Scientist: What is the target, and where on it does the antibody sit?

Colleague: It is a ribosomal subunit interface protein from Prevotellaceae, possibly just one domain of it. The site is mostly helical, with a lysine-rich stretch, some neighbouring acidic residues and a little of the N-terminal end.

Scientist: Here is the target sequence: MEFKLKTNKFTATDKLVAYVEKKVAKLEKHDAVQRVELTLEVVKPETSKNKEARLNVVVAGRTIHAEKIADTFEEAVDLCVDVARRELAENKENHS

And here is the starting antibody Fv: VH: EVKLLESGGGLVQPGGSQKLSCAASGFTFSDYFMSWVRQAPGKGLEWIGEIDPVNLAANYTPSLKDKFIISRDNAKNTLYLQMSKVRSEDTALYYCARVDHLSLYYWGQGTTLTVSS VL: DIVMTQAAFSNPVTLGTSASISCRSSKSVSEALGKTLLYWYLQKPGQSPQLLIYQLSKRASGVPDRFSSSGSGTDFTLRISRVEAEDVGVYYCAQDDVDPVTFGGGTKLEIK

Folding the sequences together gives this model.
């Protein structure tokens, strides 16, 4: 299992990294997951929703992709993880 | 100094309900996942579940999911465990713990729930 | 659920000698985020559990270096060199590789 975290033009705090690791560790527990890639970026002026997370969850034969923008990186990550978790659950139902 | 203090235990009749609290101090409570763990008399440890500090969603041991509700109030630095339909096997010492490094790193003293038979 | 199995008692040890406590999982405990999510806790008599080892081999804050842990797959070992009287208690292994978190039944360390 591989995890890549990329932060574009900012330095993530230890707190943010810890939250990300906890949320992503749950996805990696799913048997189908081969690799997780997460990119964090500030994408707009600082006065509003400007924290973007882009998540790729690689499974056999395809990649689950989610992009979310929120007021905090933690919220954006949580939203991306929720999308991926639902798609992993649907994938299991379709293939079992 | 990280401090966790559980309360709300005591004697409860079978079929009843109880709500346990865990008061947190010495750290920014809203930054951390929190967990509940219980220990029946003379027995080992059983993880009940955990709760996300951001989206407030809880994750449970599947066999315990319909018995417990974990919640938190970040403004009050308090974690909660709501129990319903208690049975004698729910008699235990209930601990809260703060999650660090993907682990149950800091533990409270526990509060005892006793379910009368 | 992954079942974690421990013997209920260790062989009694003489103070100042080494002890080993074994833990076996019903399924392989694999890596998450490059970390093996296997843990050791100590519960001293009358106390709450305390974390000794996290992520297979890392010692928690304040834990002396005479505690170490190793293993892979399904077999894990906690080693205690130079056992001291305060090491008496019940040692639990736990895994968080697969939900839910599960603990072993505990191994009681006894001093001769």
């Amino acid at each position: 299992m591989e995890f890549k975290l990329k932060t574009n033009k900012f330095t993530a705090t230890d707190k943010l990294v810890a939250y990300v690791e906890k949320k992503v560790a749950k996805l990696e527990k799913h048997d189908a997951v081969q690799r997780v890639e997460l990119t964090l970026e500030v994408v707009k002026p600082e006065t509003s929703k400007n924290k973007e997370a882009r998540l790729n969850v690689v499974v056999a034969g395809r990649t689950i992709h989610a992009e979310k923008i929120a007021d905090t990186f933690e919220e954006a990550v949580d939203l991306c993880v929720d999308v991926a978790r639902r798609e992993l659950a649907e994938n299991k139902e379709n293939h079992s | 100094e990280v401090k966790l203090l559980e309360s709300g235990g005591g004697l409860v009749q079978p079929g009843g309900s109880q709500k346990l609290s865990c008061a947190a101090s010495g750290f920014t409570f809203s930054d951390y996942f929190m967990s509940w763990v219980r220990q029946a008399p003379g027995k080992g440890l059983e993880w009940i579940g955990e709760i996300d500090p951001v989206n407030l969603a809880a994750n449970y041991t599947p066999s315990l999911k319909d018995k417990f509700i974990i919640s938190r109030d970040n403004a009050k630095n308090t974690l909660y465990l709501q129990m319903s339909k208690v049975r004698s096997e729910d008699t235990a010492l209930y601990y809260c713990a703060r999650v660090d490094h993907l682990s149950l790193y800091y533990w409270g003293q526990g509060t005892t729930l006793t379910v009368s038979s | 659920d992954i079942v974690m199995t421990q013997a209920a008692f260790s062989n009694p040890v003489t103070l100042g000698t080494s002890a080993s406590i074994s833990c076996r999982s019903s399924k392989s405990v694999s890596e998450a985020l490059g970390k093996t999510l296997l843990y050791w806790y100590l519960q001293k008599p009358g106390q709450s559990p305390q974390l000794l080892i996290y992520q297979l081999s890392k010692r928690a804050s304040g834990v002396p270096d005479r505690f170490s842990s190793s293993g892979s797959g399904t077999d894990f070992t906690l080693r205690i060199s130079r056992v001291e009287a305060e090491d008496v208690g019940v040692y639990y292994c736990a895994q968080d590789d697969v939900d839910p978190v599960t603990f072993g039944g505990g191994t009681k360390l006894e001093i001769k």

I call the heavy chain HC and the light chain LC, and number each sequentially. How do we judge a substitution?

Colleague: Each step is compared with the template, meaning the best design so far. All the structures and binding effects here are computed predictions, not measurements.

Scientist: What does HC D52->L do?

Colleague: It is predicted to weaken binding greatly. In CDR-H2, HC D52 packs against and hydrogen-bonds to target Y19 and forms a salt bridge with target K23, though it also lies near the like-charged target D78. The leucine variant yields no reliable binding pose. Leucine can offer neither polar interaction, which probably matters more than relieving the repulsion. The aspartate stays.

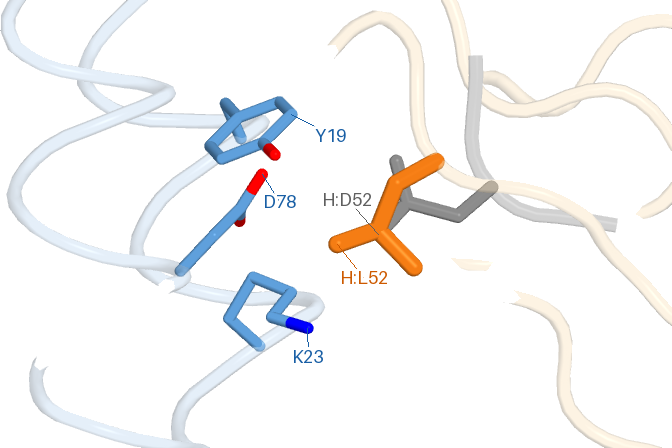
HC D52->L beside target Y19, K23 and D78, with the old side chain in gray, the new one in orange and target residues in blue. Each close-up shows one of several predicted models, with close polar atoms joined by dashes; only those that persist from model to model count as bonds in the text.

Scientist: And HC E50->D, in the same loop?

Colleague: That is expected to reduce affinity, so we keep the glutamate. Both acids form salt bridges with target K22 and K26, and the variant even adds packing between HC V99 and target K22. The contacts alone don't explain the loss, but the shorter aspartate may reach the lysines with poorer geometry.

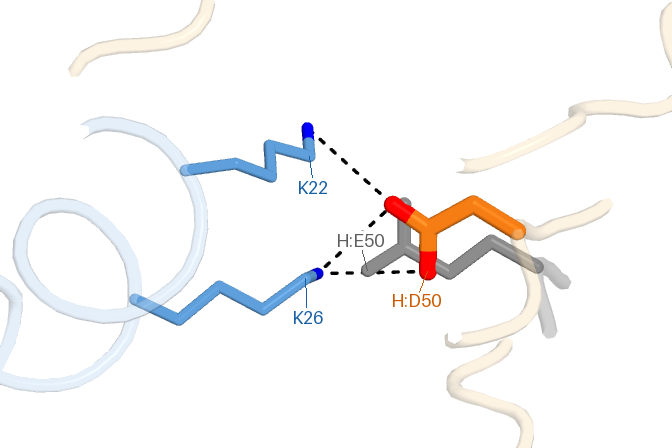
HC E50->D with target K22 and K26.

Scientist: What about HC E50->W?

Colleague: Binding is predicted to be severely impaired, and the substitution is dropped. The glutamate's salt bridges to target K22 and K26 are impossible for a bulky, neutral tryptophan, and the complex cannot be modelled with confidence. Together with the aspartate result, this suggests that both charge and reach matter here.

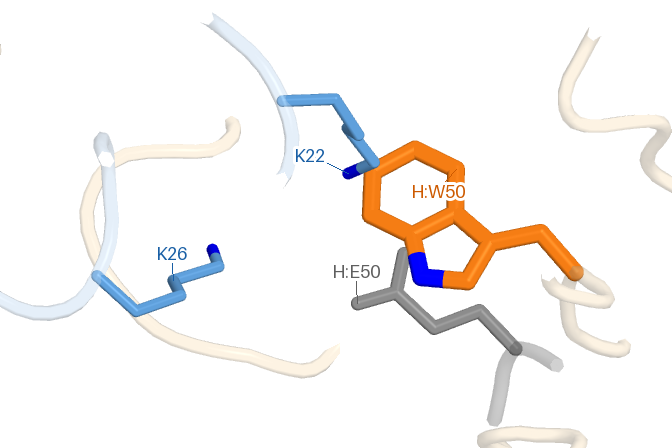
HC E50->W with target K22 and K26.

Scientist: Suppose we combine HC D31->T with HC D52->R.

Colleague: The pair is expected to reduce affinity sharply, and neither is kept. In the template, HC D31 of CDR-H1 packs on target K15 and pairs with its charge, while HC D52 engages target Y19 and K23. The variant has no trustworthy pose. Threonine removes a negative charge and arginine would put a positive one near target K23, so either could contribute.

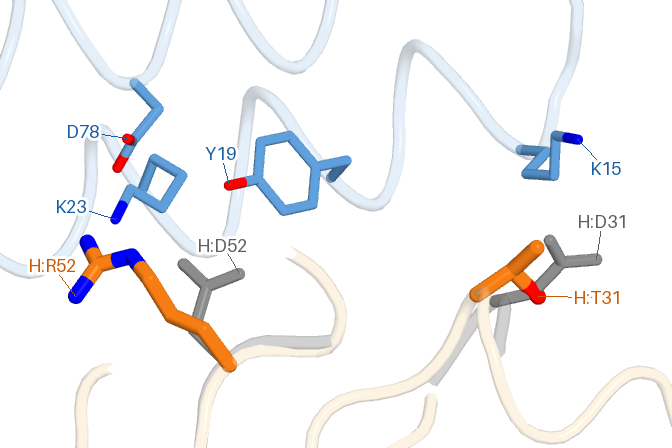
HC D31->T and HC D52->R with target K15, Y19, K23 and D78, the variant overlaid on the earlier design's pose.

Scientist: How does LC E31->Q fare?

Colleague: It is predicted to strengthen binding and enters the template. The glutamate, in CDR-L1, has no consistent contact with the target, and the glutamine only grazes target M1. So little contact doesn't account for the gain. Removing a charge that has no partner might help, but that is a guess.

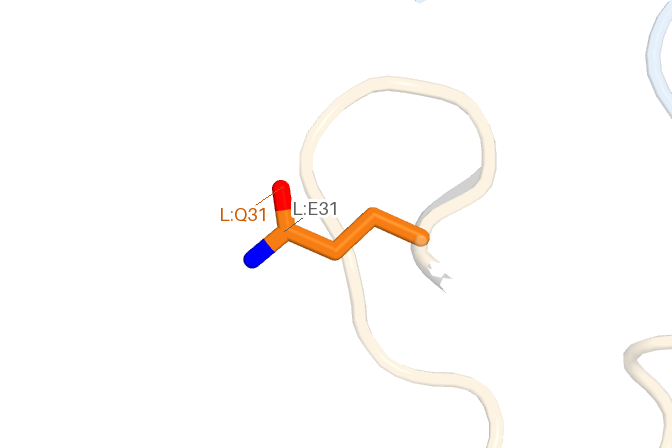
LC E31->Q, with no target residue near enough to be drawn.

Scientist: What happens with HC N59->T?

Colleague: We expect enhanced affinity, so the threonine is carried forward. Asparagine at this CDR-H2 position just brushes target K26, whereas threonine hydrogen-bonds to it. Elsewhere, HC F33 gains packing on target K26, and LC D99 packs on target K29 while giving up its salt bridge to target K26. The small hydroxyl-bearing side chain plausibly suits the lysine better, although the neighbouring shifts may contribute.

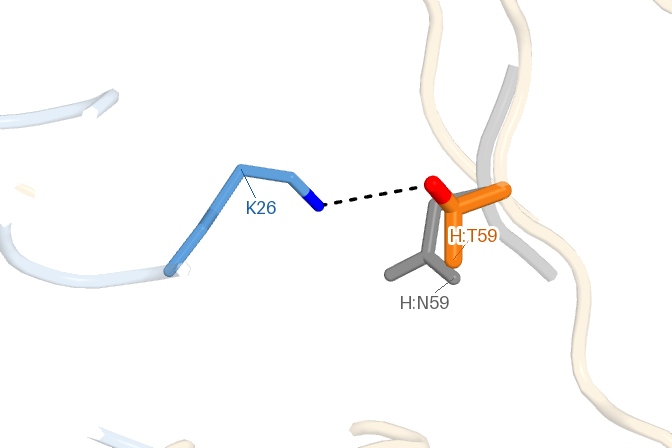
HC N59->T with target K26.

Scientist: And LC V98->G, in CDR-L3?

Colleague: Predicted binding is essentially unchanged, and the template keeps its valine. That residue has no persistent target contact, and glycine comes only marginally within reach of target K26 and K29. LC A32 gains packing on target A25, while HC F33 loses its packing on target K26 and LC D99 its packing on target K29. These shifts may roughly cancel.

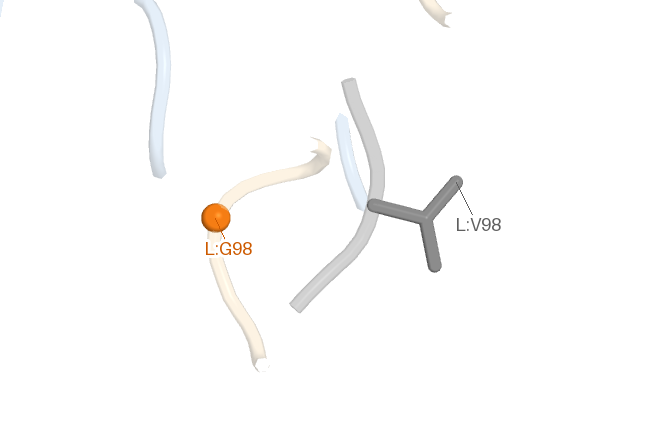
LC V98->G, with the old binder overlaid on the new pose and no target residue near enough to be drawn.

Scientist: What if HC V99->L and LC V98->G go in together?

Colleague: That combination is predicted to improve binding, and both join the template. In CDR-H3, HC V99 hardly reaches target K22, but the longer leucine packs against it. LC G98 only skims target K29, and HC L102 loses its packing on target A25. Since the glycine alone makes little predicted difference, the leucine is the likelier cause, though the two could cooperate. Lysine has a long hydrocarbon stem, which makes a good partner for a nonpolar side chain.

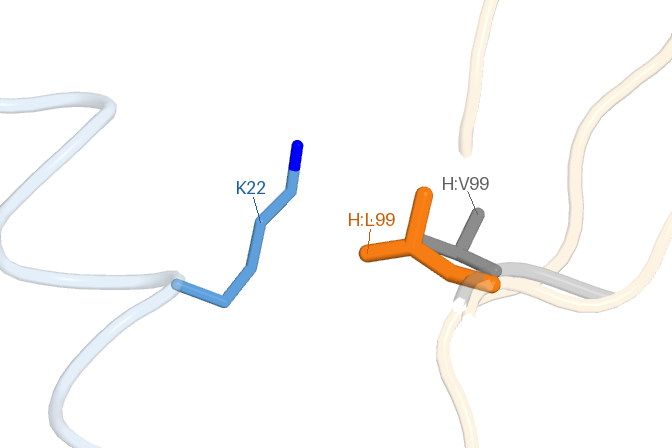
HC V99->L with target K22.

Scientist: What does LC L33->I bring?

Colleague: No appreciable change in affinity is expected, so leucine remains. Either side chain at this CDR-L1 position packs on target F3, E21, V24 and A25, and the backbone hydrogen bond to target E28 persists. The patch seems indifferent to where the side chain branches.

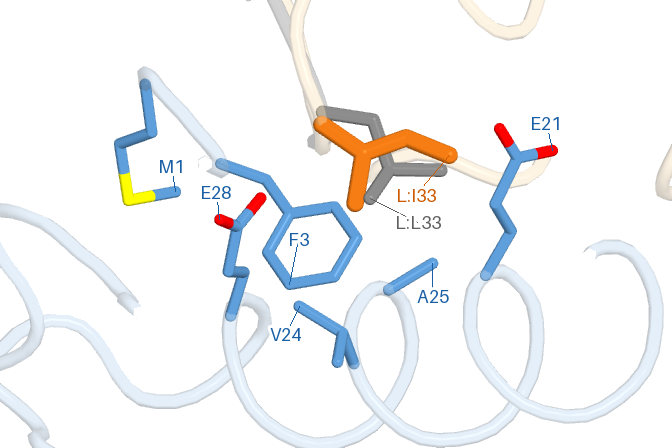
LC L33->I among target M1, F3, E21, V24, A25 and E28.

Scientist: How about HC F33->Y with LC D99->I?

Colleague: Together they are predicted to weaken binding substantially, and both are discarded. In CDR-H1, tyrosine packs on target Y19 and K22 just as phenylalanine does. In CDR-L3, isoleucine loses the aspartate's salt bridge with target K29 and finds no stable contact instead. The backbone hydrogen bond between LC Q31 and target M1 also disappears. The missing salt bridge is a natural suspect, but this step can't separate it from an effect of the added hydroxyl.

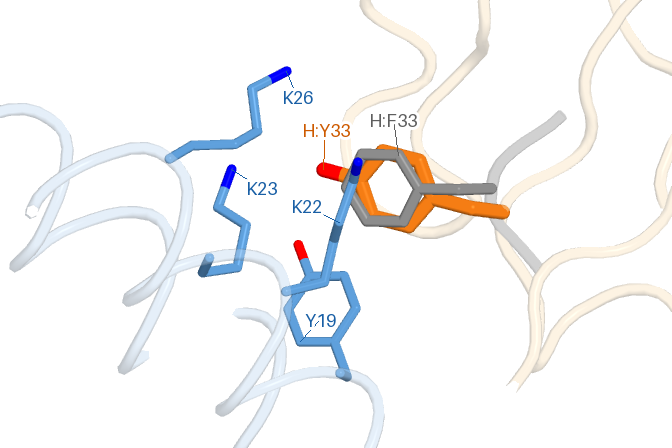
HC F33->Y with target Y19, K22, K23 and K26.

Scientist: What do we see for LC L33->A?

Colleague: It is predicted to leave binding about level, and the template stands. Alanine no longer reaches target F3, but still packs on target E21, V24 and A25 and keeps the backbone hydrogen bond to target E28. LC K35 also picks up a salt bridge with target E21, which may compensate. With leucine, isoleucine and alanine all comparable, backbone placement may count for more here than bulk.

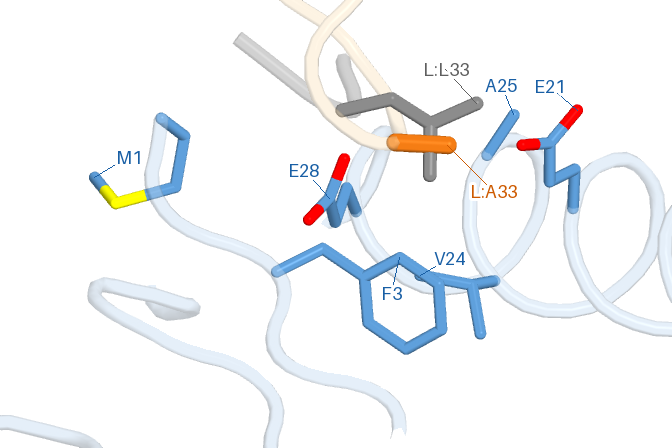
LC L33->A among target M1, F3, E21, V24, A25 and E28.

Scientist: And HC L102->Y, in CDR-H3?

Colleague: A large reduction in affinity is expected, so it is not adopted. Leucine packs on target K22. Tyrosine does too, and it also packs on target E21 and hydrogen-bonds to that residue's backbone. LC K35 gains a salt bridge with target E21, and LC D97 a backbone hydrogen bond to target K29.

However, the hydrogen bonds from HC T59 to target K26 and from LC Q31 to target M1 are lost, as is the packing of LC L33 on target V24. The large ring may shift the whole fit, costing more than its new contacts return.

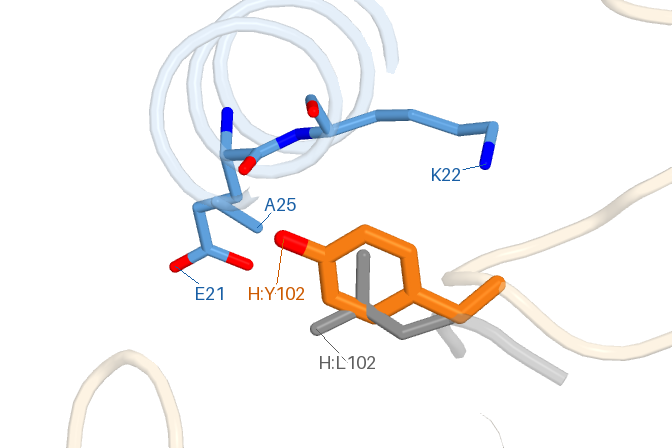
HC L102->Y with target E21, K22 and A25.

Scientist: What comes of HC D52->E plus LC D97->N?

Colleague: This step is predicted to impair binding, and neither substitution goes forward. Glutamate keeps the salt bridge to target K23, packs on it and adds a bridge to target K26, still lying near target D78. But it loses the aspartate's hydrogen bond and packing with target Y19, and HC N55 loses its hydrogen bond to target D78. In CDR-L3, LC position 97 has only a glancing contact with target K29 either way. I suspect the longer acid disturbs CDR-H2, though the two substitutions aren't separated.

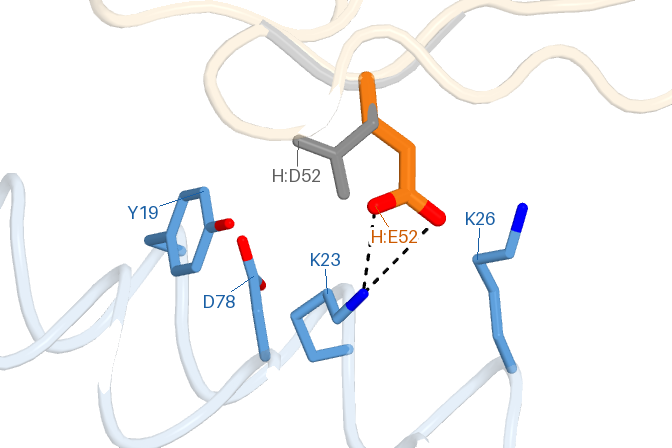
HC D52->E with target Y19, K23, K26 and D78.

Scientist: What is the effect of HC L102->K?

Colleague: Predicted binding weakens dramatically, and leucine is retained. Its packing on target K22 gives way to no lasting contact, and LC D96 loses its salt bridge to target K29. New packing of HC Y32 on target K15, and salt bridges from LC K35 to target E21 and LC D99 to target K26, evidently don't make up for that. A positive charge is probably unwelcome beside target K22. Taken with tyrosine, this points to a moderately sized nonpolar residue.

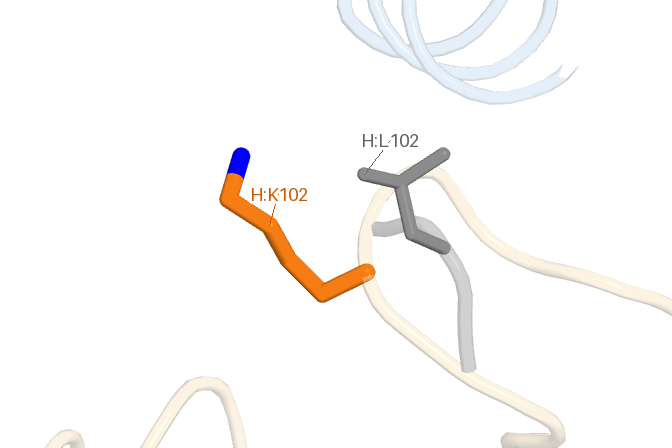
HC L102->K, with the old binder overlaid on the new pose and no target residue near enough to be drawn.

Scientist: And LC S30->G?

Colleague: Affinity is expected to stay much the same, and serine stays too. This CDR-L1 residue makes only slight contact with target M1, and glycine makes no regular contact, so there seems little to lose.

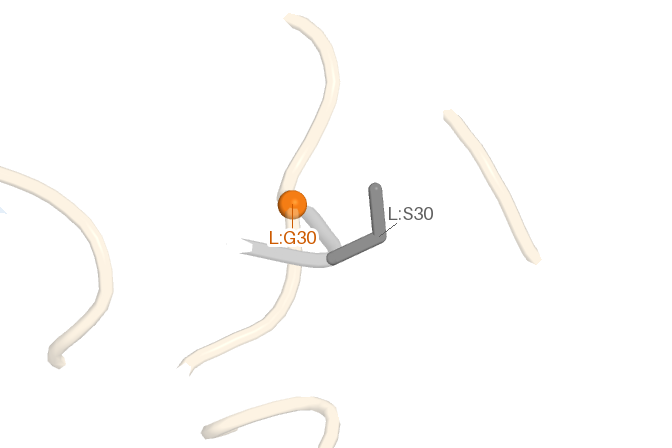
LC S30->G, with no target residue near enough to be drawn.

Scientist: Which design is best overall?

Colleague: The template carrying HC N59->T, HC V99->L, LC E31->Q and LC V98->G. It is predicted to bind far more strongly than the starting antibody, with a confidently modelled interface.

Its sequence is: VH: EVKLLESGGGLVQPGGSQKLSCAASGFTFSDYFMSWVRQAPGKGLEWIGEIDPVNLAATYTPSLKDKFIISRDNAKNTLYLQMSKVRSEDTALYYCARLDHLSLYYWGQGTTLTVSS VL: DIVMTQAAFSNPVTLGTSASISCRSSKSVSQALGKTLLYWYLQKPGQSPQLLIYQLSKRASGVPDRFSSSGSGTDFTLRISRVEAEDVGVYYCAQDDGDPVTFGGGTKLEIK

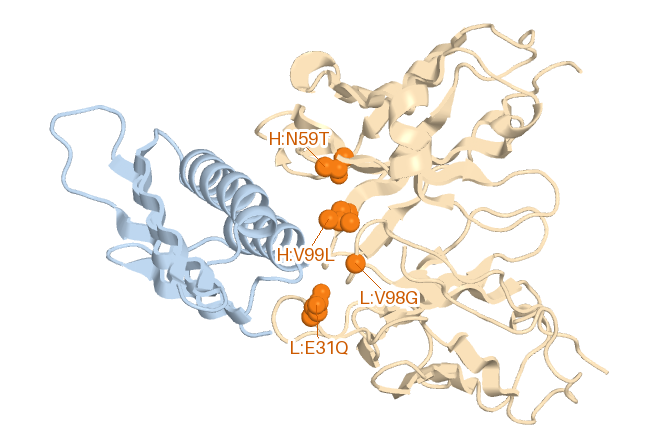
The whole final complex, with the target in pale blue, the binder in pale orange and side chains that differ from the start as orange spheres.

Scientist: So what does this target want from a binder?

Colleague: The predictions favor acids of the right length facing its lysines: glutamate at HC 50 for target K22 and K26, and aspartate at HC 52 for target K23 and Y19. The aspartates at HC 31, LC 96 and LC 99 also pair with target lysines, though their separate contributions are untested. Threonine is favored at HC 59 to hydrogen-bond with target K26, and leucine at HC 102, and probably HC 99, to pack on target K22. HC F33, P53 and V54 cover target Y19.

At the edge, glutamine is preferred to glutamate at LC 31, while LC 33 accepts small or larger aliphatic residues, and LC 30 and 98 tolerate glycine. The predictions argue against removing or resizing the CDR-H2 acids, placing tyrosine or lysine at HC 102, or chasing new contacts at the expense of the existing fit.